Side-chain replacements in a nanobody directed at a Bacillaceae SpoVT-AbrB domain-containing protein

The site on this SpoVT-AbrB domain-containing protein posed a problem of mixed chemistry. Across a helix, neighbouring strands and loops, hydrophobic side chains lay among acidic and other polar groups. A binder had to cover the former without depriving the latter of water or hydrogen-bonding partners. All structures and outcomes described here were computed from modelled interfaces, and none was measured.

Target sequence: MWEKYKCKDFSKTGNVTLPNQWRKQFGLVPGRQAEICYDEEAIVIKKPEQNSTNNKRYISEKGAIHIPKEIRDISGIQPHQEFCLFVDEQDKCFILKVV

Starting nanobody: QVQLVESGGGLVQPGGSLRLSCAASGSIGPLKLMGWYRQAPGEQRESVASMNSKGLTYYADSVKGRFTISRDNAKNTVALQMNSLKPEDTAVYYCHAISLERRREIHYWGQGTQVTVSS

The two are predicted to dock like this:
Amino acid sequence: MWEKYKCKDFSKTGNVTLPNQWRKQFGLVPGRQAEICYDEEAIVIKKPEQNSTNNKRYISEKGAIHIPKEIRDISGIQPHQEFCLFVDEQDKCFILKVV
Amino acid sequence: QVQLVESGGGLVQPGGSLRLSCAASGSIGPLKLMGWYRQAPGEQRESVASMNSKGLTYYADSVKGRFTISRDNAKNTVALQMNSLKPEDTAVYYCHAISLERRREIHYWGQGTQVTVSS
């Protein structure tokens, strides 16, 4: 079950800041890579699985991650559009949904 | 085996119009995204327009208002109506599609069709 963390406008650069509270628990700290995929009408951000060929992006020093263009296009998320970030503590991932 | 086949490229004068078409053939799952990229000599391939399976569109700023993408999900076809063409639109245009299998993006590319805008 996803717990809503925060809703905000999507940036023009395609970057999203991950909530600090869960980064270490999820293995999603600055300097590490995250895996970004699309599933069940949502963008999923999690620790990379071994041998995955999915999109991977480095997490910046500010805890931000770039959402790949193809994932943005599949989801339909646009700059300045509102989205909500959810936390799934069981699956140790962040979820982005367009409102 | 999946193939994307483009058609409709050619030579046209500035201010003219062209319509590109692309059909996906073969045994493929539902396409989550279909669209068009272009590449001019010496430049990187860039996204021009796309449409997801729910009809939401993307257009590059350079083509907004001039290009219109359309899609037939049942036939797995996509078209690009290009109006008010400029010399800077000259490029090879590639049909592009994405399917998802178990969260894995599978990308498909066409062979490309040349569009030349010249007086």

Residues are numbered sequentially along each chain, without an antibody numbering scheme. In the starting model, the binder's K32 and L33 (CDR1), N52 (CDR2) and I98 (CDR3) gathered around the target's helical I74, while binder L100 and R103 (CDR3) reached the strand bearing target C37, Y38 and D39. Replacements were made in the binder, each round starting from the best design so far.

1. Replacing T with S at position 57 and Y with L at position 58, both in CDR2, left the ranking about the same. S57 lost a faint contact with target Q78, and L58 lay against target D73 and Q78, whereas the tyrosine had met K69. This exchange of neighbours brought no evident gain and was not kept.

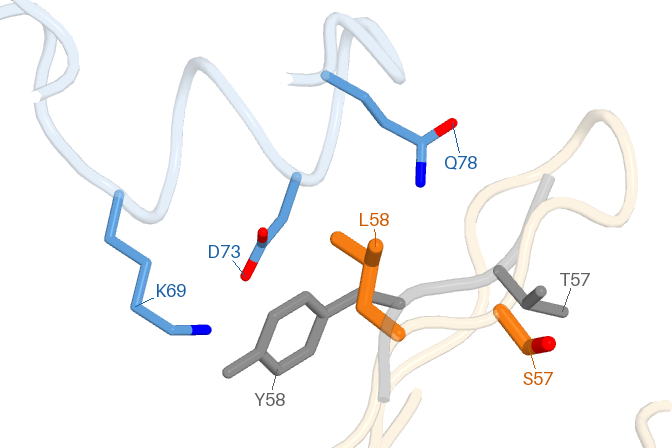
Y to L at 58 and T to S at 57 near target K69, D73 and Q78, with old side chains gray, new ones orange and target residues blue. The close-ups each come from a single predicted structure, whose polar contacts are dashed; a bond that most other predictions lack is treated as absent in the text.

2. With I to N at position 98 and R to N at position 103, the design ranked far worse and could not be placed reliably. I98 had covered target I74, and R103 had formed a salt bridge with target D39. Small, neutral asparagine is ill suited to either role, although the two effects could not be separated.

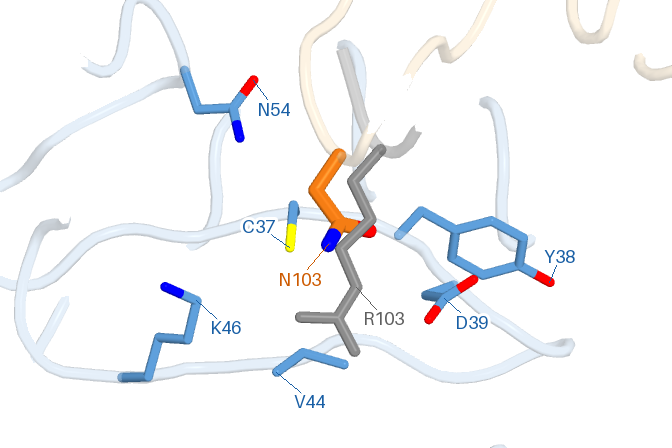
R to N at 103, superimposed on the earlier pose, near target C37, D39 and K46.

3. N to K at position 52 gave a far poorer predicted binder, with an uncertain binding mode. N52 had rested on target I74 and hydrogen bonded to its backbone. A long, charged lysine probably could not fit where the compact amide had.

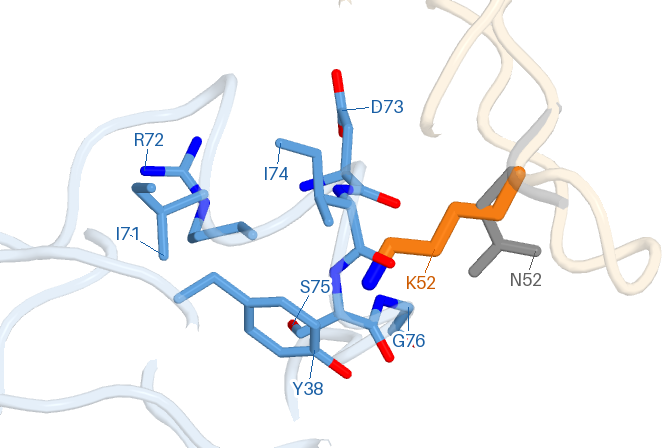
N to K at 52, superimposed on the earlier pose, near target D73, I74 and S75.

4. The combination of Y to F at position 58 and H to K at position 107 ranked better and was carried forward. F58 lay against target D73 instead of K69. In CDR3, K107 formed a salt bridge with target E70, which the histidine had only grazed. Binder N52 moved its hydrogen bond to the backbone of target D73, binder E105 gained a backbone bond to target N54, and framework S47 lost its bond to target K69. The new charge pair was a plausible benefit, but neither replacement was tested alone.

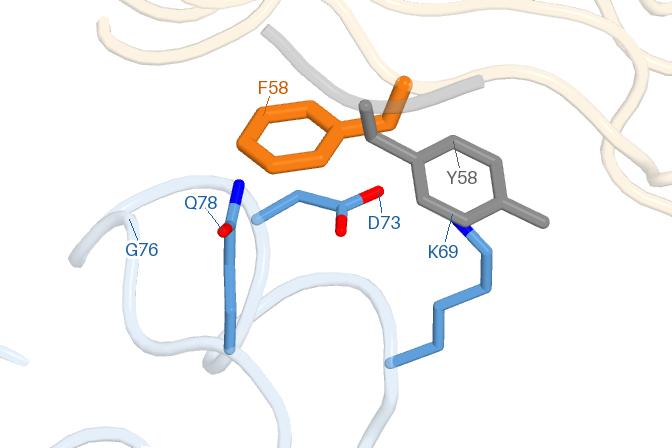
Y to F at 58 near target K69, D73 and Q78.

5. L to I at position 56 made no appreciable difference to the ranking. Isoleucine sat more firmly against target G76, and hydrogen bonds returned between binder S47 and target K69 and between binder N52 and the target's I74 backbone. The added contacts apparently counted for little, and L56 stayed.

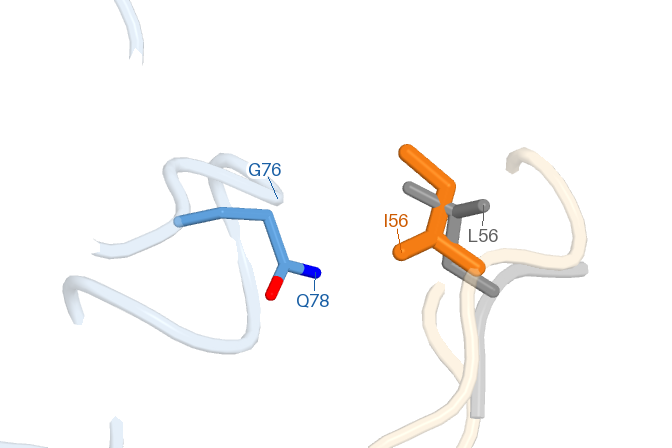
L to I at 56 near target G76 and Q78.

6. After N to M at position 52, the design ranked far worse and had no dependable pose. Methionine's side chain could not donate asparagine's hydrogen bond to the target's D73 backbone. Since charged and nonpolar substitutes had both fared badly, the position seemed to need a short polar group.

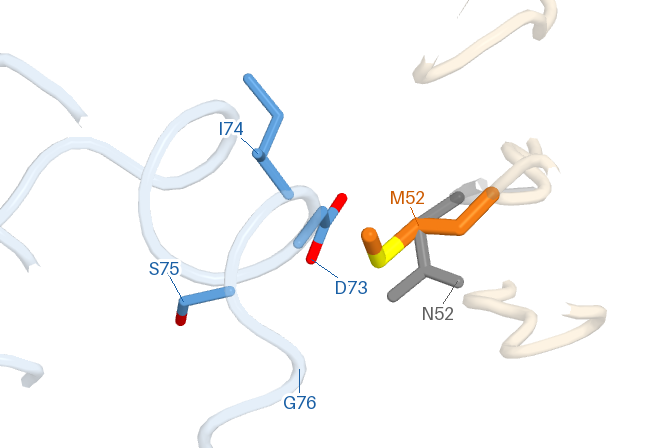
N to M at 52, superimposed on the earlier pose, near target D73 and I74.

7. A variant carrying R to H at position 103 and K to T at position 107 was predicted to bind far more weakly. H103 hydrogen bonded to target D39 but lacked arginine's salt bridge and its contacts with target C37 and V44. T107 did not engage target E70. Losing both charge pairs probably explained the drop.

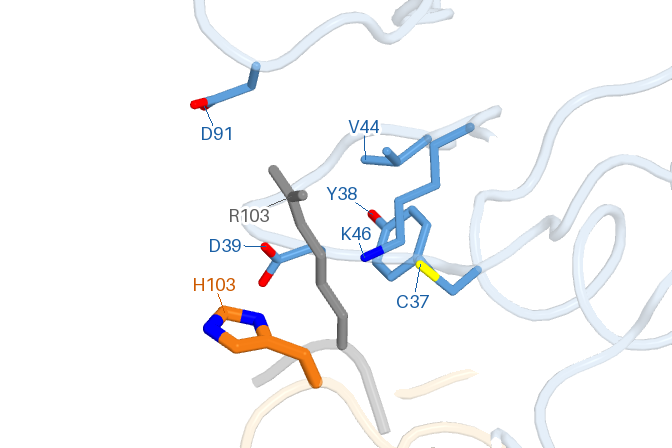
R to H at 103 near target C37, D39 and V44.

8. E to L at position 105, in CDR3, ranked worse. Leucine removed a negative charge near target E70 and contacted E70, I71 and I74, but the hydrogen bonds to target N54 and N55 disappeared, and binder L33 lost contact with target I74. The new hydrophobic contacts seemingly did not repay these losses.

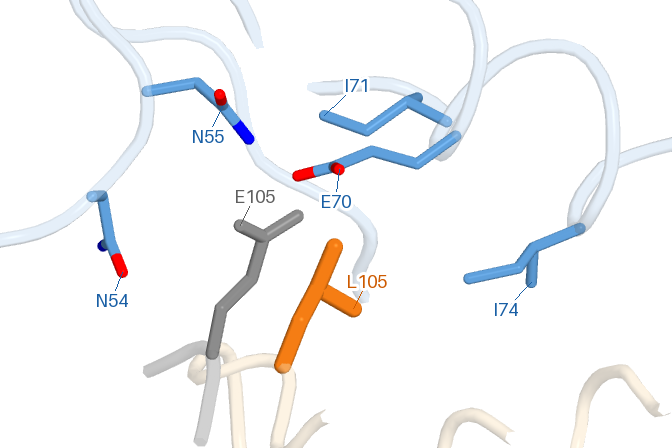
E to L at 105 near target N54, N55, E70, I71 and I74.

9. Together, L to I at position 33, N to M at position 52 and F to Y at position 58 ranked far worse. No trustworthy pose emerged to show what became of their contacts with target E70, D73 and I74. M52 had been very damaging alone, so little could be learned about the other two.

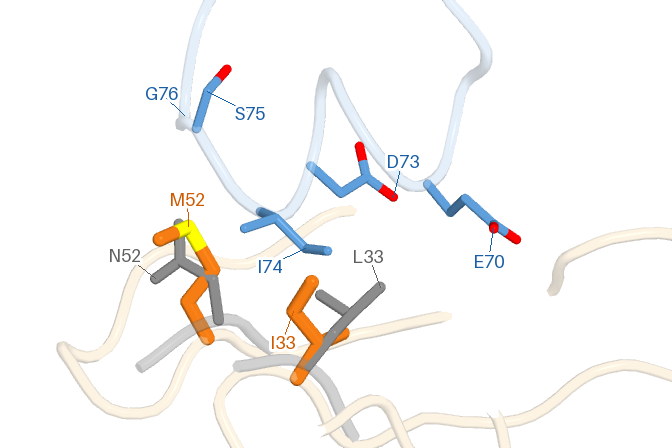
N to M at 52 and L to I at 33, superimposed on the earlier pose, near target E70, D73 and I74.

10. I to N at position 98, paired with R to S at position 104, produced a far poorer predicted binder. N98 gave up isoleucine's contacts with target E70 and I74. The nanobody shifted, and S104 hydrogen bonded to target E49, whereas the arginine had brushed N54. Other hydrogen bonds formed, but binder K32 left target I74, and binder L33 and N52 left D73. As in round 2, I98 may have been needed to seat the binder on the helix.

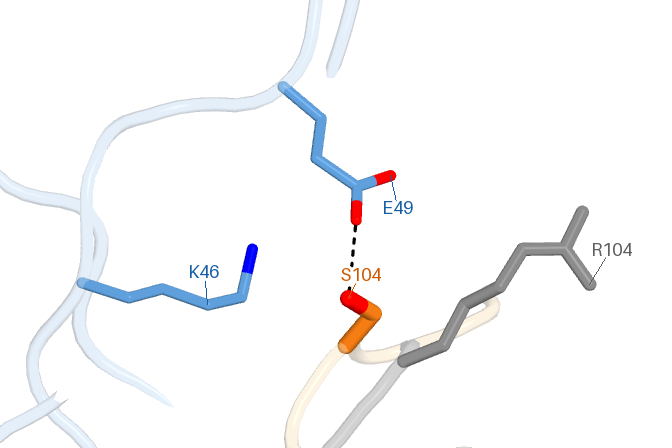
R to S at 104 near target K46 and E49, with the old binder superimposed on the new pose.

11. The ranking was essentially unchanged by K to R at position 54 and L to A at position 56, and neither was retained. R54 preserved lysine's salt bridge with target E41, while A56 lost a marginal contact with target G76. Together with round 5, this suggested that position 56 contributed little.

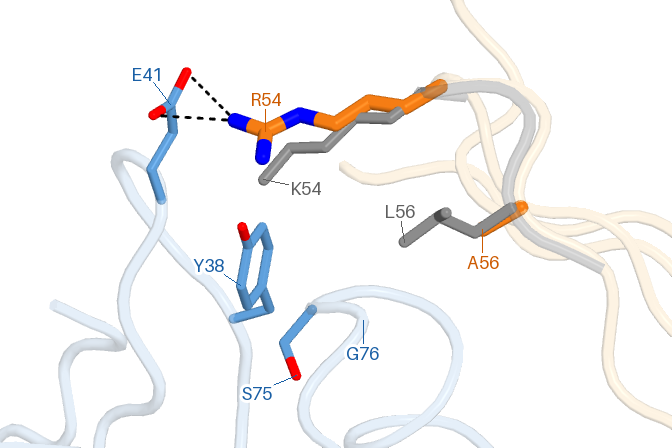
K to R at 54 and L to A at 56 near target E41 and G76.

12. With L to I at position 100 and E to Q at position 105, the nanobody was predicted to bind more tightly, and it became the best design so far. I100 kept the contact with target Y38 and also reached I74. Q105 lost the hydrogen bond to target N55 but, unlike L105, retained the backbone bond to N54 while removing the like charge near E70. Either change could have helped.

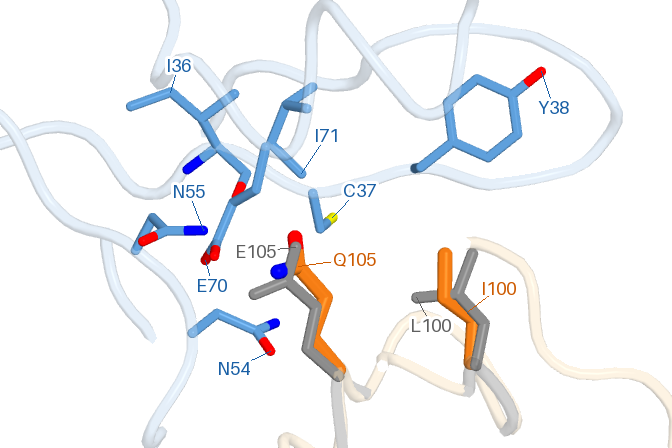
E to Q at 105 and L to I at 100 near target Y38, N54, N55 and E70.

13. I to V at position 100 and R to Y at position 103 together ranked worse. The shorter valine lost target I74 and scarcely reached Y38. Y103 still lay across target C37, D39 and V44 but could form no salt bridge. Both losses may have contributed.

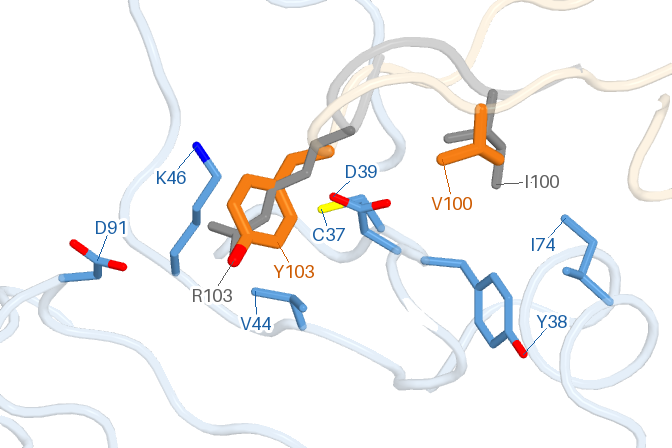
R to Y at 103 and I to V at 100 near target C37, Y38, D39 and I74.

14. R to I at position 103 alone gave a poorer predicted binder. Isoleucine kept the contacts with target C37 and D39 and the backbone hydrogen bond to N54, but lost V44 and the D39 salt bridge. Arginine's charge and reach therefore appeared to matter.

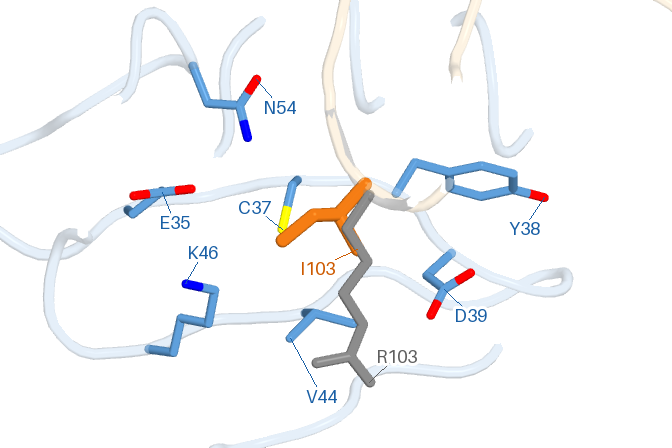
R to I at 103 near target C37, D39, V44 and N54.

15. When F to H at position 58 accompanied Q to A at position 105, the design ranked far worse, and its placement was uncertain. F58 had rested on target D73, and Q105 had bonded to target N54 through a backbone group that alanine also has. The earlier contacts did not readily explain so large a fall.

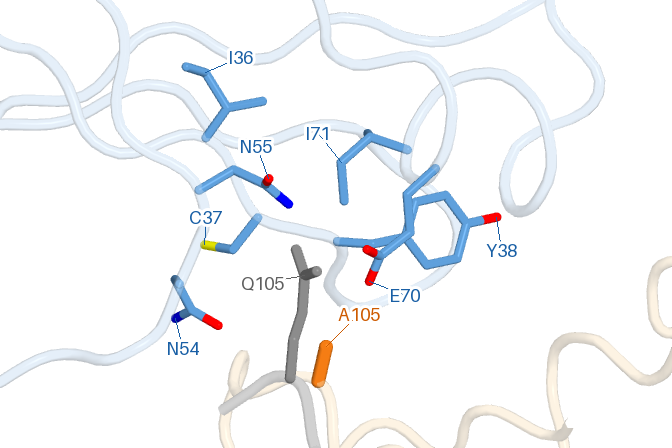
Q to A at 105 near target N54, N55 and E70.

16. K to R at position 32, L to S at position 33 and Q to K at position 105 gave a far poorer predicted binder, without a credible pose. Serine removed the hydrophobic bulk that had lain against target E70, D73 and I74. That was one possible cause, though R32 and K105 might also have disturbed contacts with target I74 and N54.

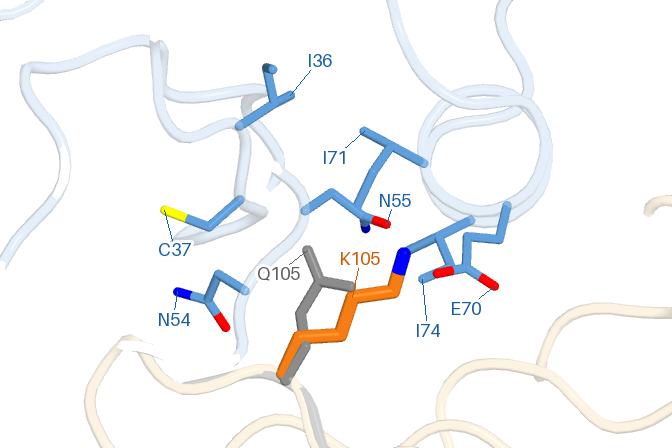
Q to K at 105, superimposed on the earlier pose, near target N54, N55 and E70.

17. I to F at position 100 ranked better and was carried forward. The ring gave up target I74 but kept Y38 and gained C37 and I71, probably filling the space between strand and helix more fully. Binder K32 gained contact with target Y38 and a salt bridge with E41, and binder K54 bonded to the target's S75 backbone. Contacts between binder L33 and target E70, and binder S50 and target D73, were lost.

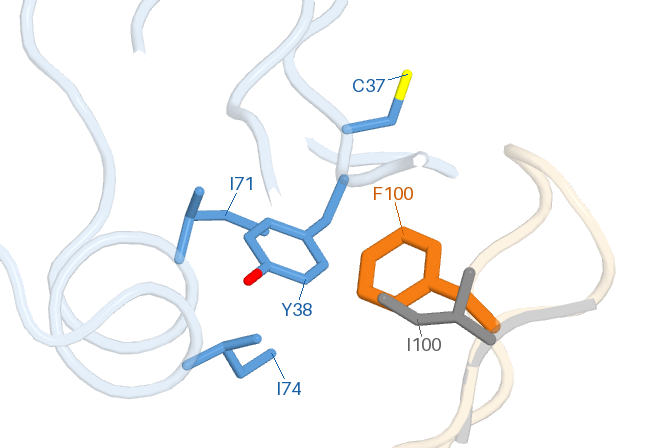
I to F at 100 near target C37, Y38, I71 and I74.

18. Combining K to V at position 32, L to M at position 33 and R to Q at position 104 gave a better predicted binder, which was retained. V32 still touched target Y38 and I74, without the E41 salt bridge, and M33 kept leucine's contacts with D73 and I74. Q104 hydrogen bonded to target E35 and S52, whereas arginine had only skimmed N54. Binder N52 and Q105 added bonds to target I74 and T53, respectively, while binder F100 lost I71. The richer polar network may have helped, but no replacement was isolated.

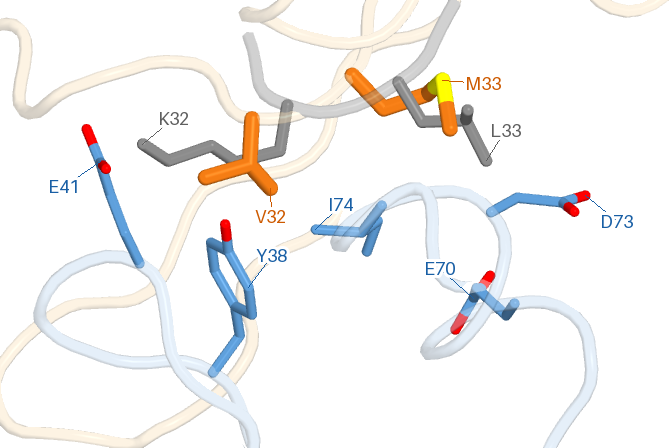
K to V at 32 and L to M at 33 near target Y38, E41, D73 and I74.

19. R to V at position 103 with K to R at position 107 ranked far worse. R107 preserved the salt bridge with target E70, but V103 lost those that arginine now made with target D39 and D91. Binder Q104 and Q105 also lost their bonds to target S52 and T53. In line with earlier rounds, position 103 was the likelier cause.

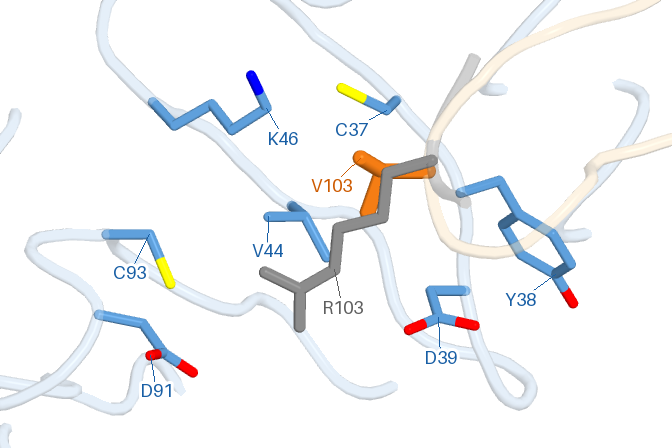
R to V at 103 near target C37, D39, K46 and D91.

The best design overall was that of round 18, which ranked far better than the start and had a confidently modelled interface. It carried V32, M33, F58, F100, Q104, Q105 and K107 as replacements.

Final nanobody: QVQLVESGGGLVQPGGSLRLSCAASGSIGPLVMMGWYRQAPGEQRESVASMNSKGLTFYADSVKGRFTISRDNAKNTVALQMNSLKPEDTAVYYCHAISFERRQQIKYWGQGTQVTVSS

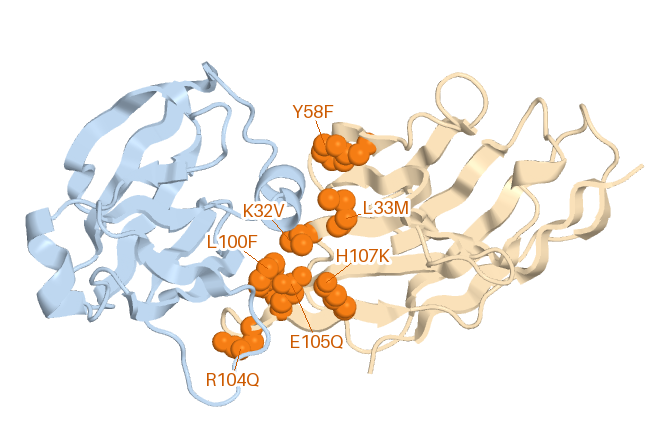
The final complex, with the target pale blue, the binder pale orange and side chains that differ from the start as orange spheres.

The predictions favored a hydrophobic centre bordered by well-matched polar groups. Binder V32, M33 and I98 covered target I74, and the large aromatic F100 lay against target C37 and Y38. The clearest requirements were the compact amide of binder N52, bonded to the target backbone at D73 and I74, and the long, positive R103, paired with target D39 and D91. Less certain, because they arrived in combinations, were the preferences for F58 against target D73, a positive residue at 107 facing target E70, and neutral glutamines at 104 and 105 bonding to target E35 and the S52 to N55 loop. Binder position 56 appeared tolerant. The predictions argued against long side chains at 52, any of the tested substitutes for R103 and leucine at 105, and, more tentatively, against small polar residues at 33 or 98.